Interviewer: The binder covers two strands of the target and the loops nearby. The target is a DUF4139 domain-containing protein from Actinomycetes, possibly just one domain of it: MWAPGEERELALGVDDRIRVERELVRRNASKATLGSARRVEMEYTITVANHGTRPTVVTVLDRLPIARDTTLTVRDTVLKPPPAERGDLGILTWKLDLAPQATTTITLGYRVEAPKGVTVFGLPD

The starting design is a 64-residue minibinder: RERMTLPVLLSPDDPLELVIEFPPNPYLEPDPDGRPRYYDESALIYRADGTLLARVTQRVRVAQ

This is the structural model for those sequences.
Amino acid sequence: MWAPGEERELALGVDDRIRVERELVRRNASKATLGSARRVEMEYTITVANHGTRPTVVTVLDRLPIARDTTLTVRDTVLKPPPAERGDLGILTWKLDLAPQATTTITLGYRVEAPKGVTVFGLPD
Amino acid sequence: RERMTLPVLLSPDDPLELVIEFPPNPYLEPDPDGRPRYYDESALIYRADGTLLARVTQRVRVAQ
């Protein structure tokens, strides 16, 4: 048995390659202005680059988190560009038309609020 | 930092449409003990016809 790591292995293309990166770029935790409620804001960027020589359409699926308890609230704070679809279970769909050598960046942000003294399970660390 | 990098090989005959699916975010719930937990998270890349081209898996630590 080998320890899981931060390694990612894919078949690598040289000239017709799509590169995708998803990065947590901001995580803020604070108290809400009018009380003792806690607020966590998260923001990700998803960068899709077409390093190939042909135009490529890339559909990207991501998700907003889902509150499993009525004491928690979740809302999006930025969805740029606007997704083509916002489905059930927080699923977000973007369709990207990428010309050769083009790069597109999606920004996905959301806010979670919880009552005083409540820790939220399920947010990445 | 959470980052996934997905180089995708395309052949000259591959269709010009791909689907990239990031894993669902975890469900959020109150956590009375606050202990860290881990789960596996995968990004999946498909052709438009549903053929799986690549899977990238990463262990994610959840500490809240």

How do they meet?

Designer: The binder's first two strands pair with the target's through backbone hydrogen bonds, and a long loop continues across the surface. Every structure and change in binding here is computed, not measured.

Interviewer: Take binder edits V19→Y and A63→N. Strand residue V19 touches target T59 and L61, and A63, near the tail, touches target D125.

Designer: Predicted binding is about the same. Tyrosine keeps only L61 and asparagine still meets D125, so neither seems to add anything.

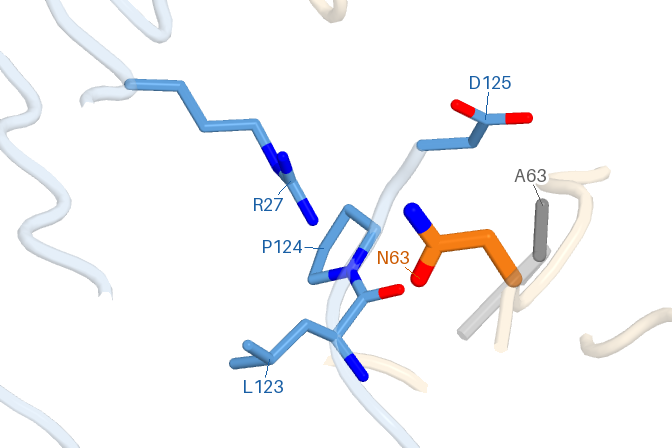
A63→N near target L123, P124 and D125, with the old side chain gray, the new one orange and target residues blue. In every panel, a dashed line is a polar contact in that particular model; some don't hold up in repeat predictions, and the text doesn't count them.

Interviewer: What about Y27→E with L28→V in the long loop? Y27 lies against target I66 and R68, and L28 among target P65, V112, V120, G122 and L123.

Designer: The mutant is predicted to bind much as before. Glutamate trades I66 for a salt bridge with R68, while valine loses V112 but reaches target A67 and L72. Gains and losses may cancel.

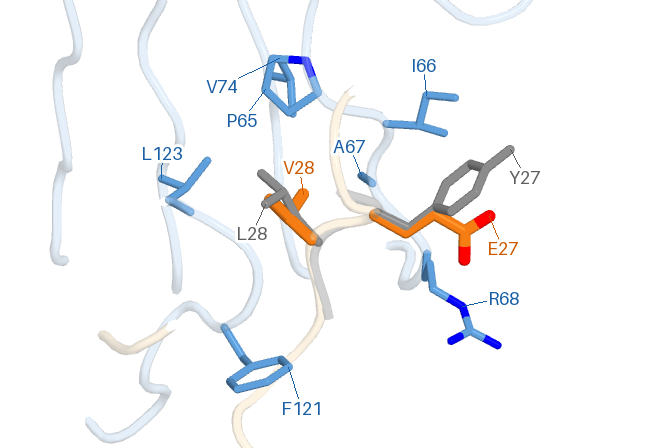
Y27→E and L28→V beside target P65, I66, R68 and L123.

Interviewer: And D14→Q? This loop residue's backbone hydrogen-bonds to target R54.

Designer: There is no clear predicted change. Glutamine only grazes R54, suggesting that bond is dispensable.

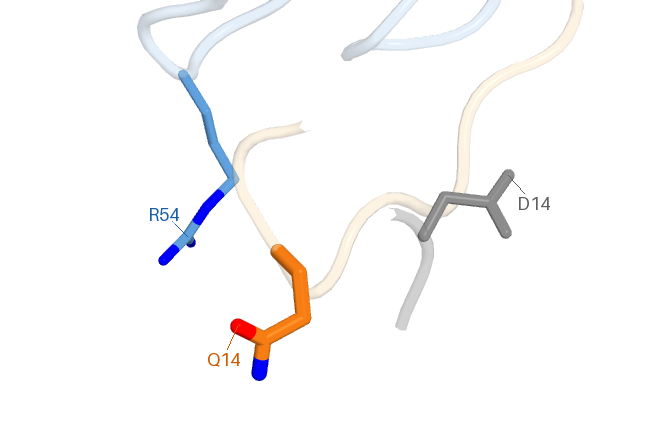
D14→Q near target R54, with the old binder overlaid on the new pose.

Interviewer: In the first strand, P7 rests on target L10 and L12. What does P7→D do?

Designer: The mutant is predicted to bind more tightly and becomes the best design so far. Aspartate forms salt bridges with target R17 and R19, and binder L10 gains a backbone bond to target D16. The charges may help, as may removing proline, which suits strands poorly.

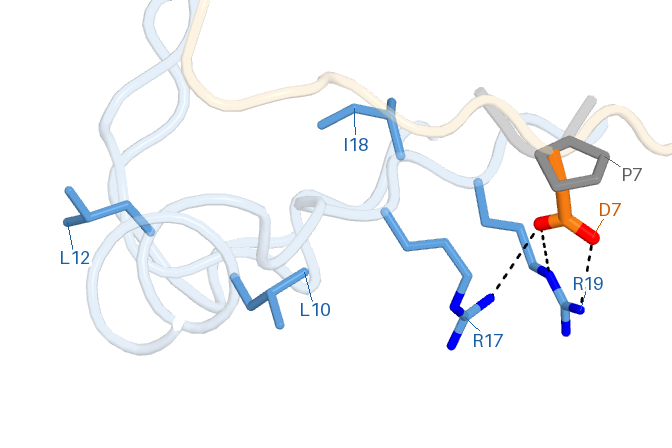
P7→D with target L10, L12, R17 and R19.

Interviewer: Building on that, F22→L? Just past the second strand, F22 contacts target V20, R22, I46, V60 and D62, and its backbone bonds to L61.

Designer: Predicted binding is weaker. Leucine just brushes target R22, and is probably too small to replace the ring on this largely hydrophobic patch.

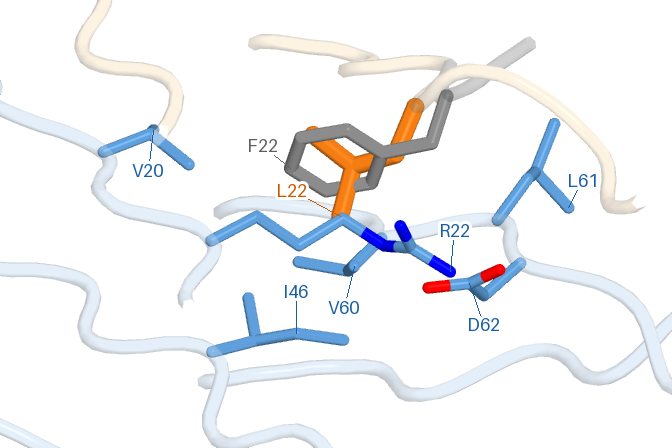
F22→L beside target V20, R22, I46 and V60.

Interviewer: How about L10→R? This first-strand residue bonds through its backbone to target D16 and R54.

Designer: It makes little predicted difference. Arginine adds a salt bridge to D16 and a hydrogen bond to target T56, but its positive charge sits near R54, which may offset them.

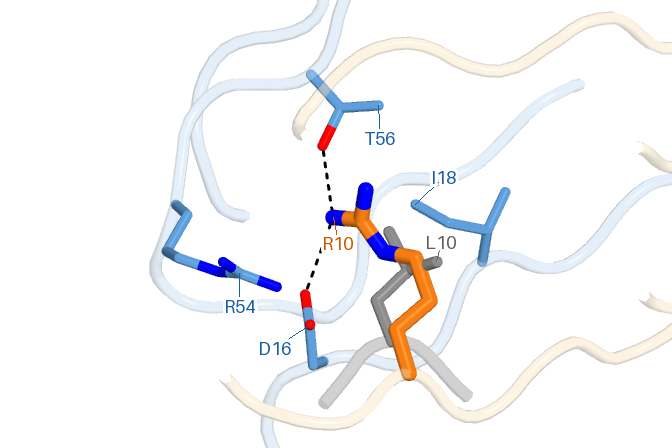
L10→R among target D16, R54 and T56.

Interviewer: Consider V8→A with P24→T. Strand residue V8 packs against target I18 and shares a backbone bond with it, while loop residue P24 touches target R63.

Designer: Tighter binding is predicted, so both edits join D7 in the best design so far. Alanine keeps only the backbone bond, threonine hardly reaches R63, and binder R3 gains a salt bridge to target E21. The contacts don't clearly explain the gain, and neither edit can be credited alone.

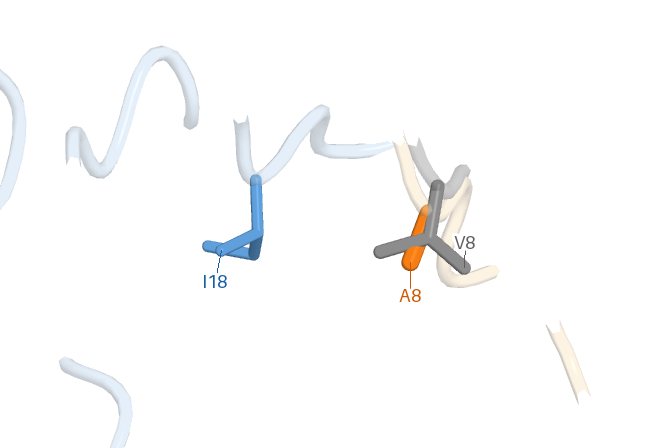
V8→A next to target I18.

Interviewer: What happens with D7→P, at the residue bridging target R17 and R19?

Designer: The mutant is predicted to bind far more weakly, with no reliable placement on the target. Proline removes the charge and probably distorts the strand. The starting design accommodated it, so the intervening edits may have made it costlier.

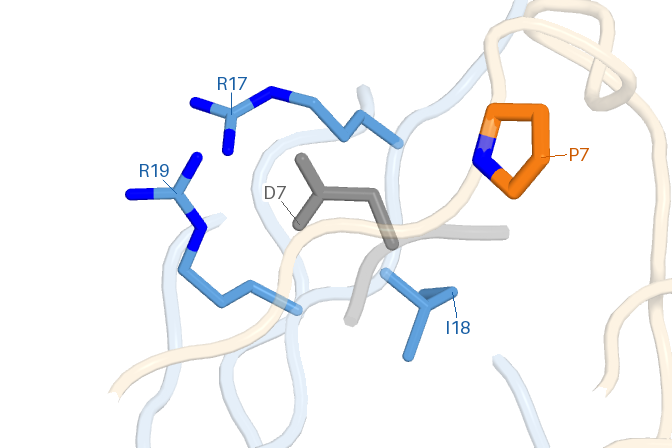
D7→P near target R17, I18 and R19, overlaid on the earlier design's pose.

Interviewer: And I20→F with R35→Y? In the second strand, I20 touches target V20, V48, V58 and V60, with backbone bonds to T59 and L61. Loop residue R35 has no lasting target contact.

Designer: Together they are predicted to weaken binding. Phenylalanine loses the T59 bond and occupies the patch binder F22 used, while tyrosine skims target F121. The ring may push the strand out of register, though its effect isn't isolated.

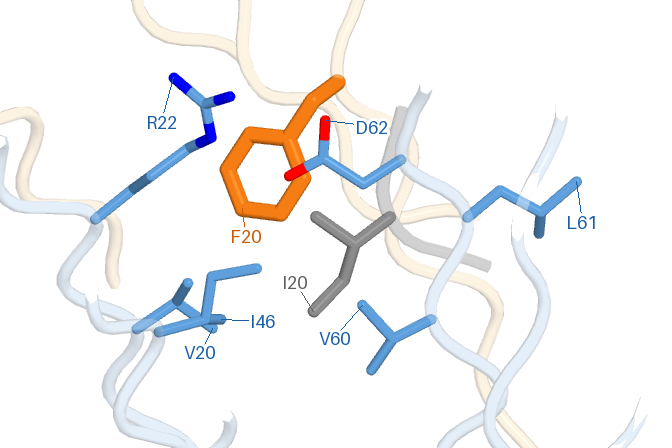
I20→F by target V20, R22, I46 and V60, with the old binder overlaid on the new pose.

Interviewer: What of M4→P? In the first strand, M4 pairs its backbone with target R22.

Designer: This mutant is expected to bind more weakly. The binder shifts, proline ends up faintly touching target D15, and binder E2 loses its backbone bond to target L24. Proline lacks an amide hydrogen, which likely breaks the strand pairing.

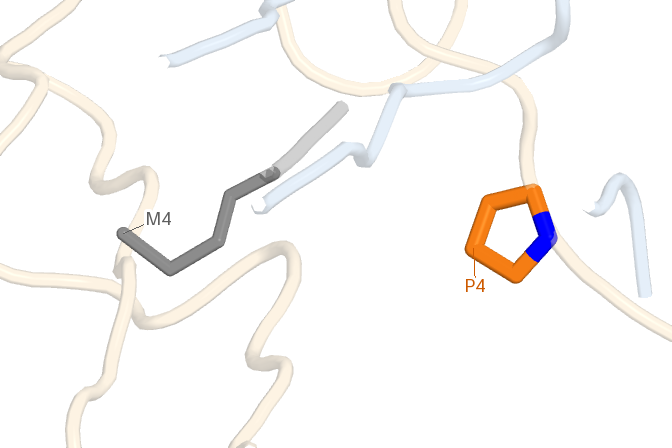
M4→P with the old binder overlaid on the new pose and no target residue close enough to draw.

Interviewer: Take the loop edits P26→E and D31→S. P26 touches target R63 and I66. D31 touches target F121 and has a backbone bond to T119.

Designer: The prediction is weaker binding. Glutamate gains a salt bridge with R63 but stops packing against I66, and serine moves from F121 to T119. Proline's rigidity may have been holding the loop in shape.

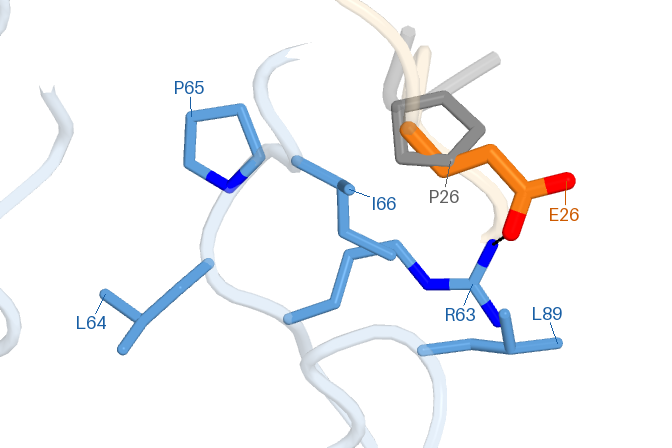
P26→E beside target R63, P65 and I66.

Interviewer: And D31→S alone, at that same contact with target F121 and T119?

Designer: Predicted binding hardly moves. Serine again lies against T119 and keeps the backbone bond, which points to P26→E as the likely cost in the pair.

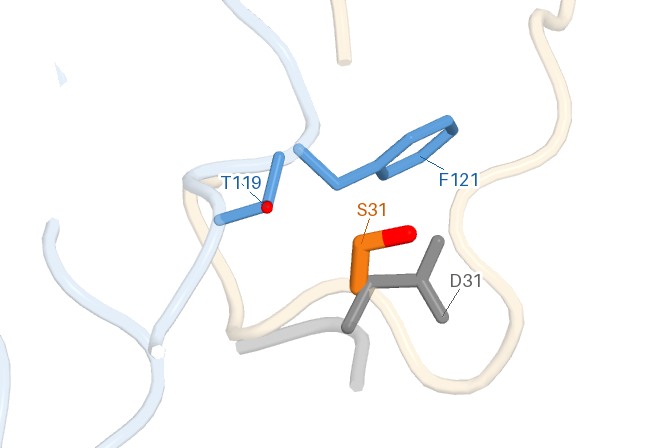
D31→S with target T119 and F121.

Interviewer: How do T5→N and Y46→V fare? First-strand T5 rests on target R19, and third-strand Y46 only grazes target L61.

Designer: They are predicted to bind far more weakly, and no dependable pose emerges. Asparagine favors strands less than threonine, and tyrosine may support the binder's own fold, but the two effects can't be separated.

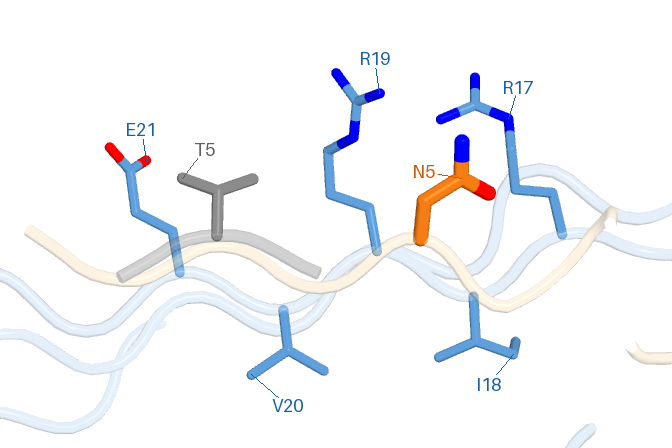
T5→N near target R19, V20 and E21, overlaid on the earlier design's pose.

Interviewer: What about F22→N, where the ring covers target V20, R22, I46 and D62?

Designer: Much weaker binding is predicted. Asparagine leaves that patch, scarcely touching target R63, and binder D7 loses its bridge to target R17. Taken with leucine, this suggests the site needs both bulk and hydrophobicity.

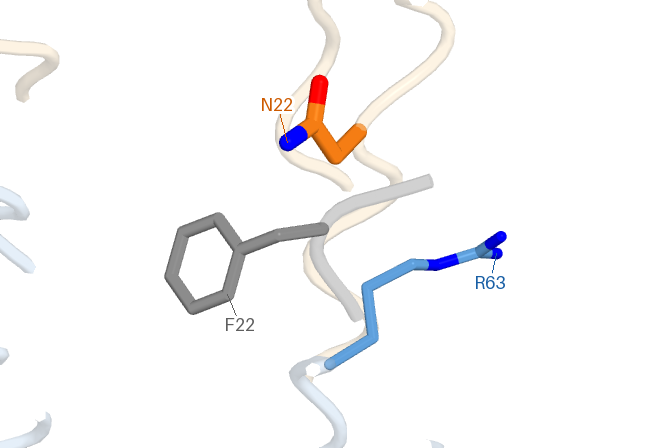
F22→N near target R63, with the old binder overlaid on the new pose.

Interviewer: And D7→W, replacing the aspartate that pairs with target R17 and R19?

Designer: Predicted binding stays about level, so aspartate remains. Tryptophan lies against both arginines and target H51. Salt bridges therefore seem optional here: aromatic packing may substitute, or avoiding proline may be what counts.

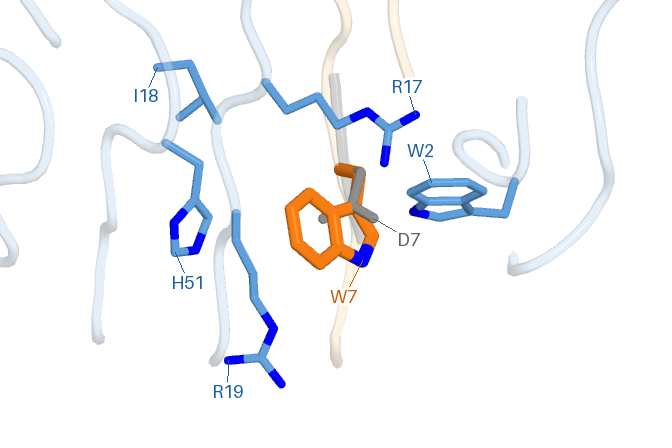
D7→W among target R17, R19 and H51.

Interviewer: Then L6→A with P30→V? Strand residue L6 packs against target V20 and shares a backbone bond with it. Loop residue P30 touches target D69.

Designer: The pair is predicted to bind more tightly, and both are kept. Alanine retains just the backbone bond, while valine adds target L72 and V118, although binder F22 and D31 lose backbone bonds to the target. The extra hydrophobic contact is a plausible reason, but neither edit is isolated.

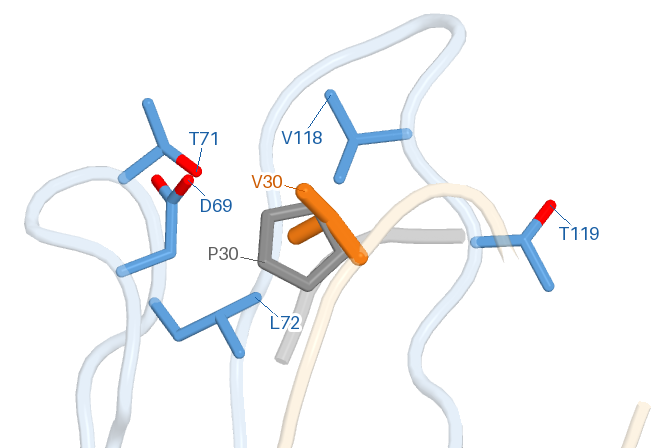
P30→V beside target D69, L72 and V118.

Interviewer: Which design comes out best overall?

Designer: That one, carrying L6→A, P7→D, V8→A, P24→T and P30→V. It has a confident modelled interface and is predicted to bind far more tightly than the start: RERMTADALLSPDDPLELVIEFPTNPYLEVDPDGRPRYYDESALIYRADGTLLARVTQRVRVAQ

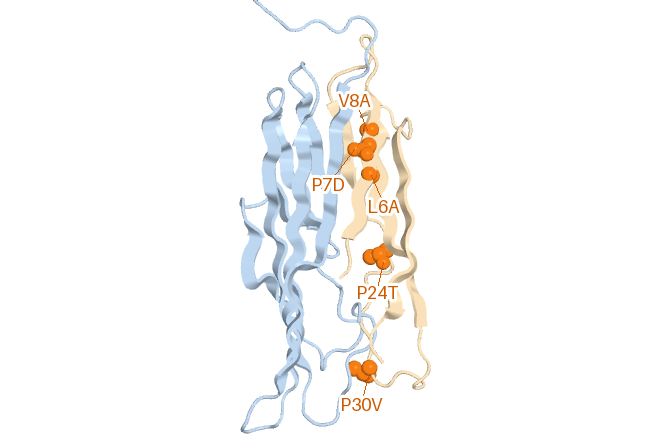
The final complex, with the target pale blue, the binder pale orange and the changed side chains as orange spheres.

Interviewer: So what does this target want from a binder?

Designer: The predictions favor unbroken strand pairing along target D16 to L24 and V57 to L61. Keep proline out of binder positions 4 and 7. Alanine suffices at 6 and 8, and aspartate or tryptophan at 7 suits target R17 and R19.

They also favor a large hydrophobic ring at binder position 22, over target V20 and I46, rather than leucine or asparagine. Less certainly, since these changed in pairs, keep binder T5, I20, P26 and Y46, and use hydrophobic side chains at 28 and 30 to meet target V120, L123, L72 and V118. Avoid relying on added salt bridges, as those from binder positions 10, 26 and 27 come with no predicted gain.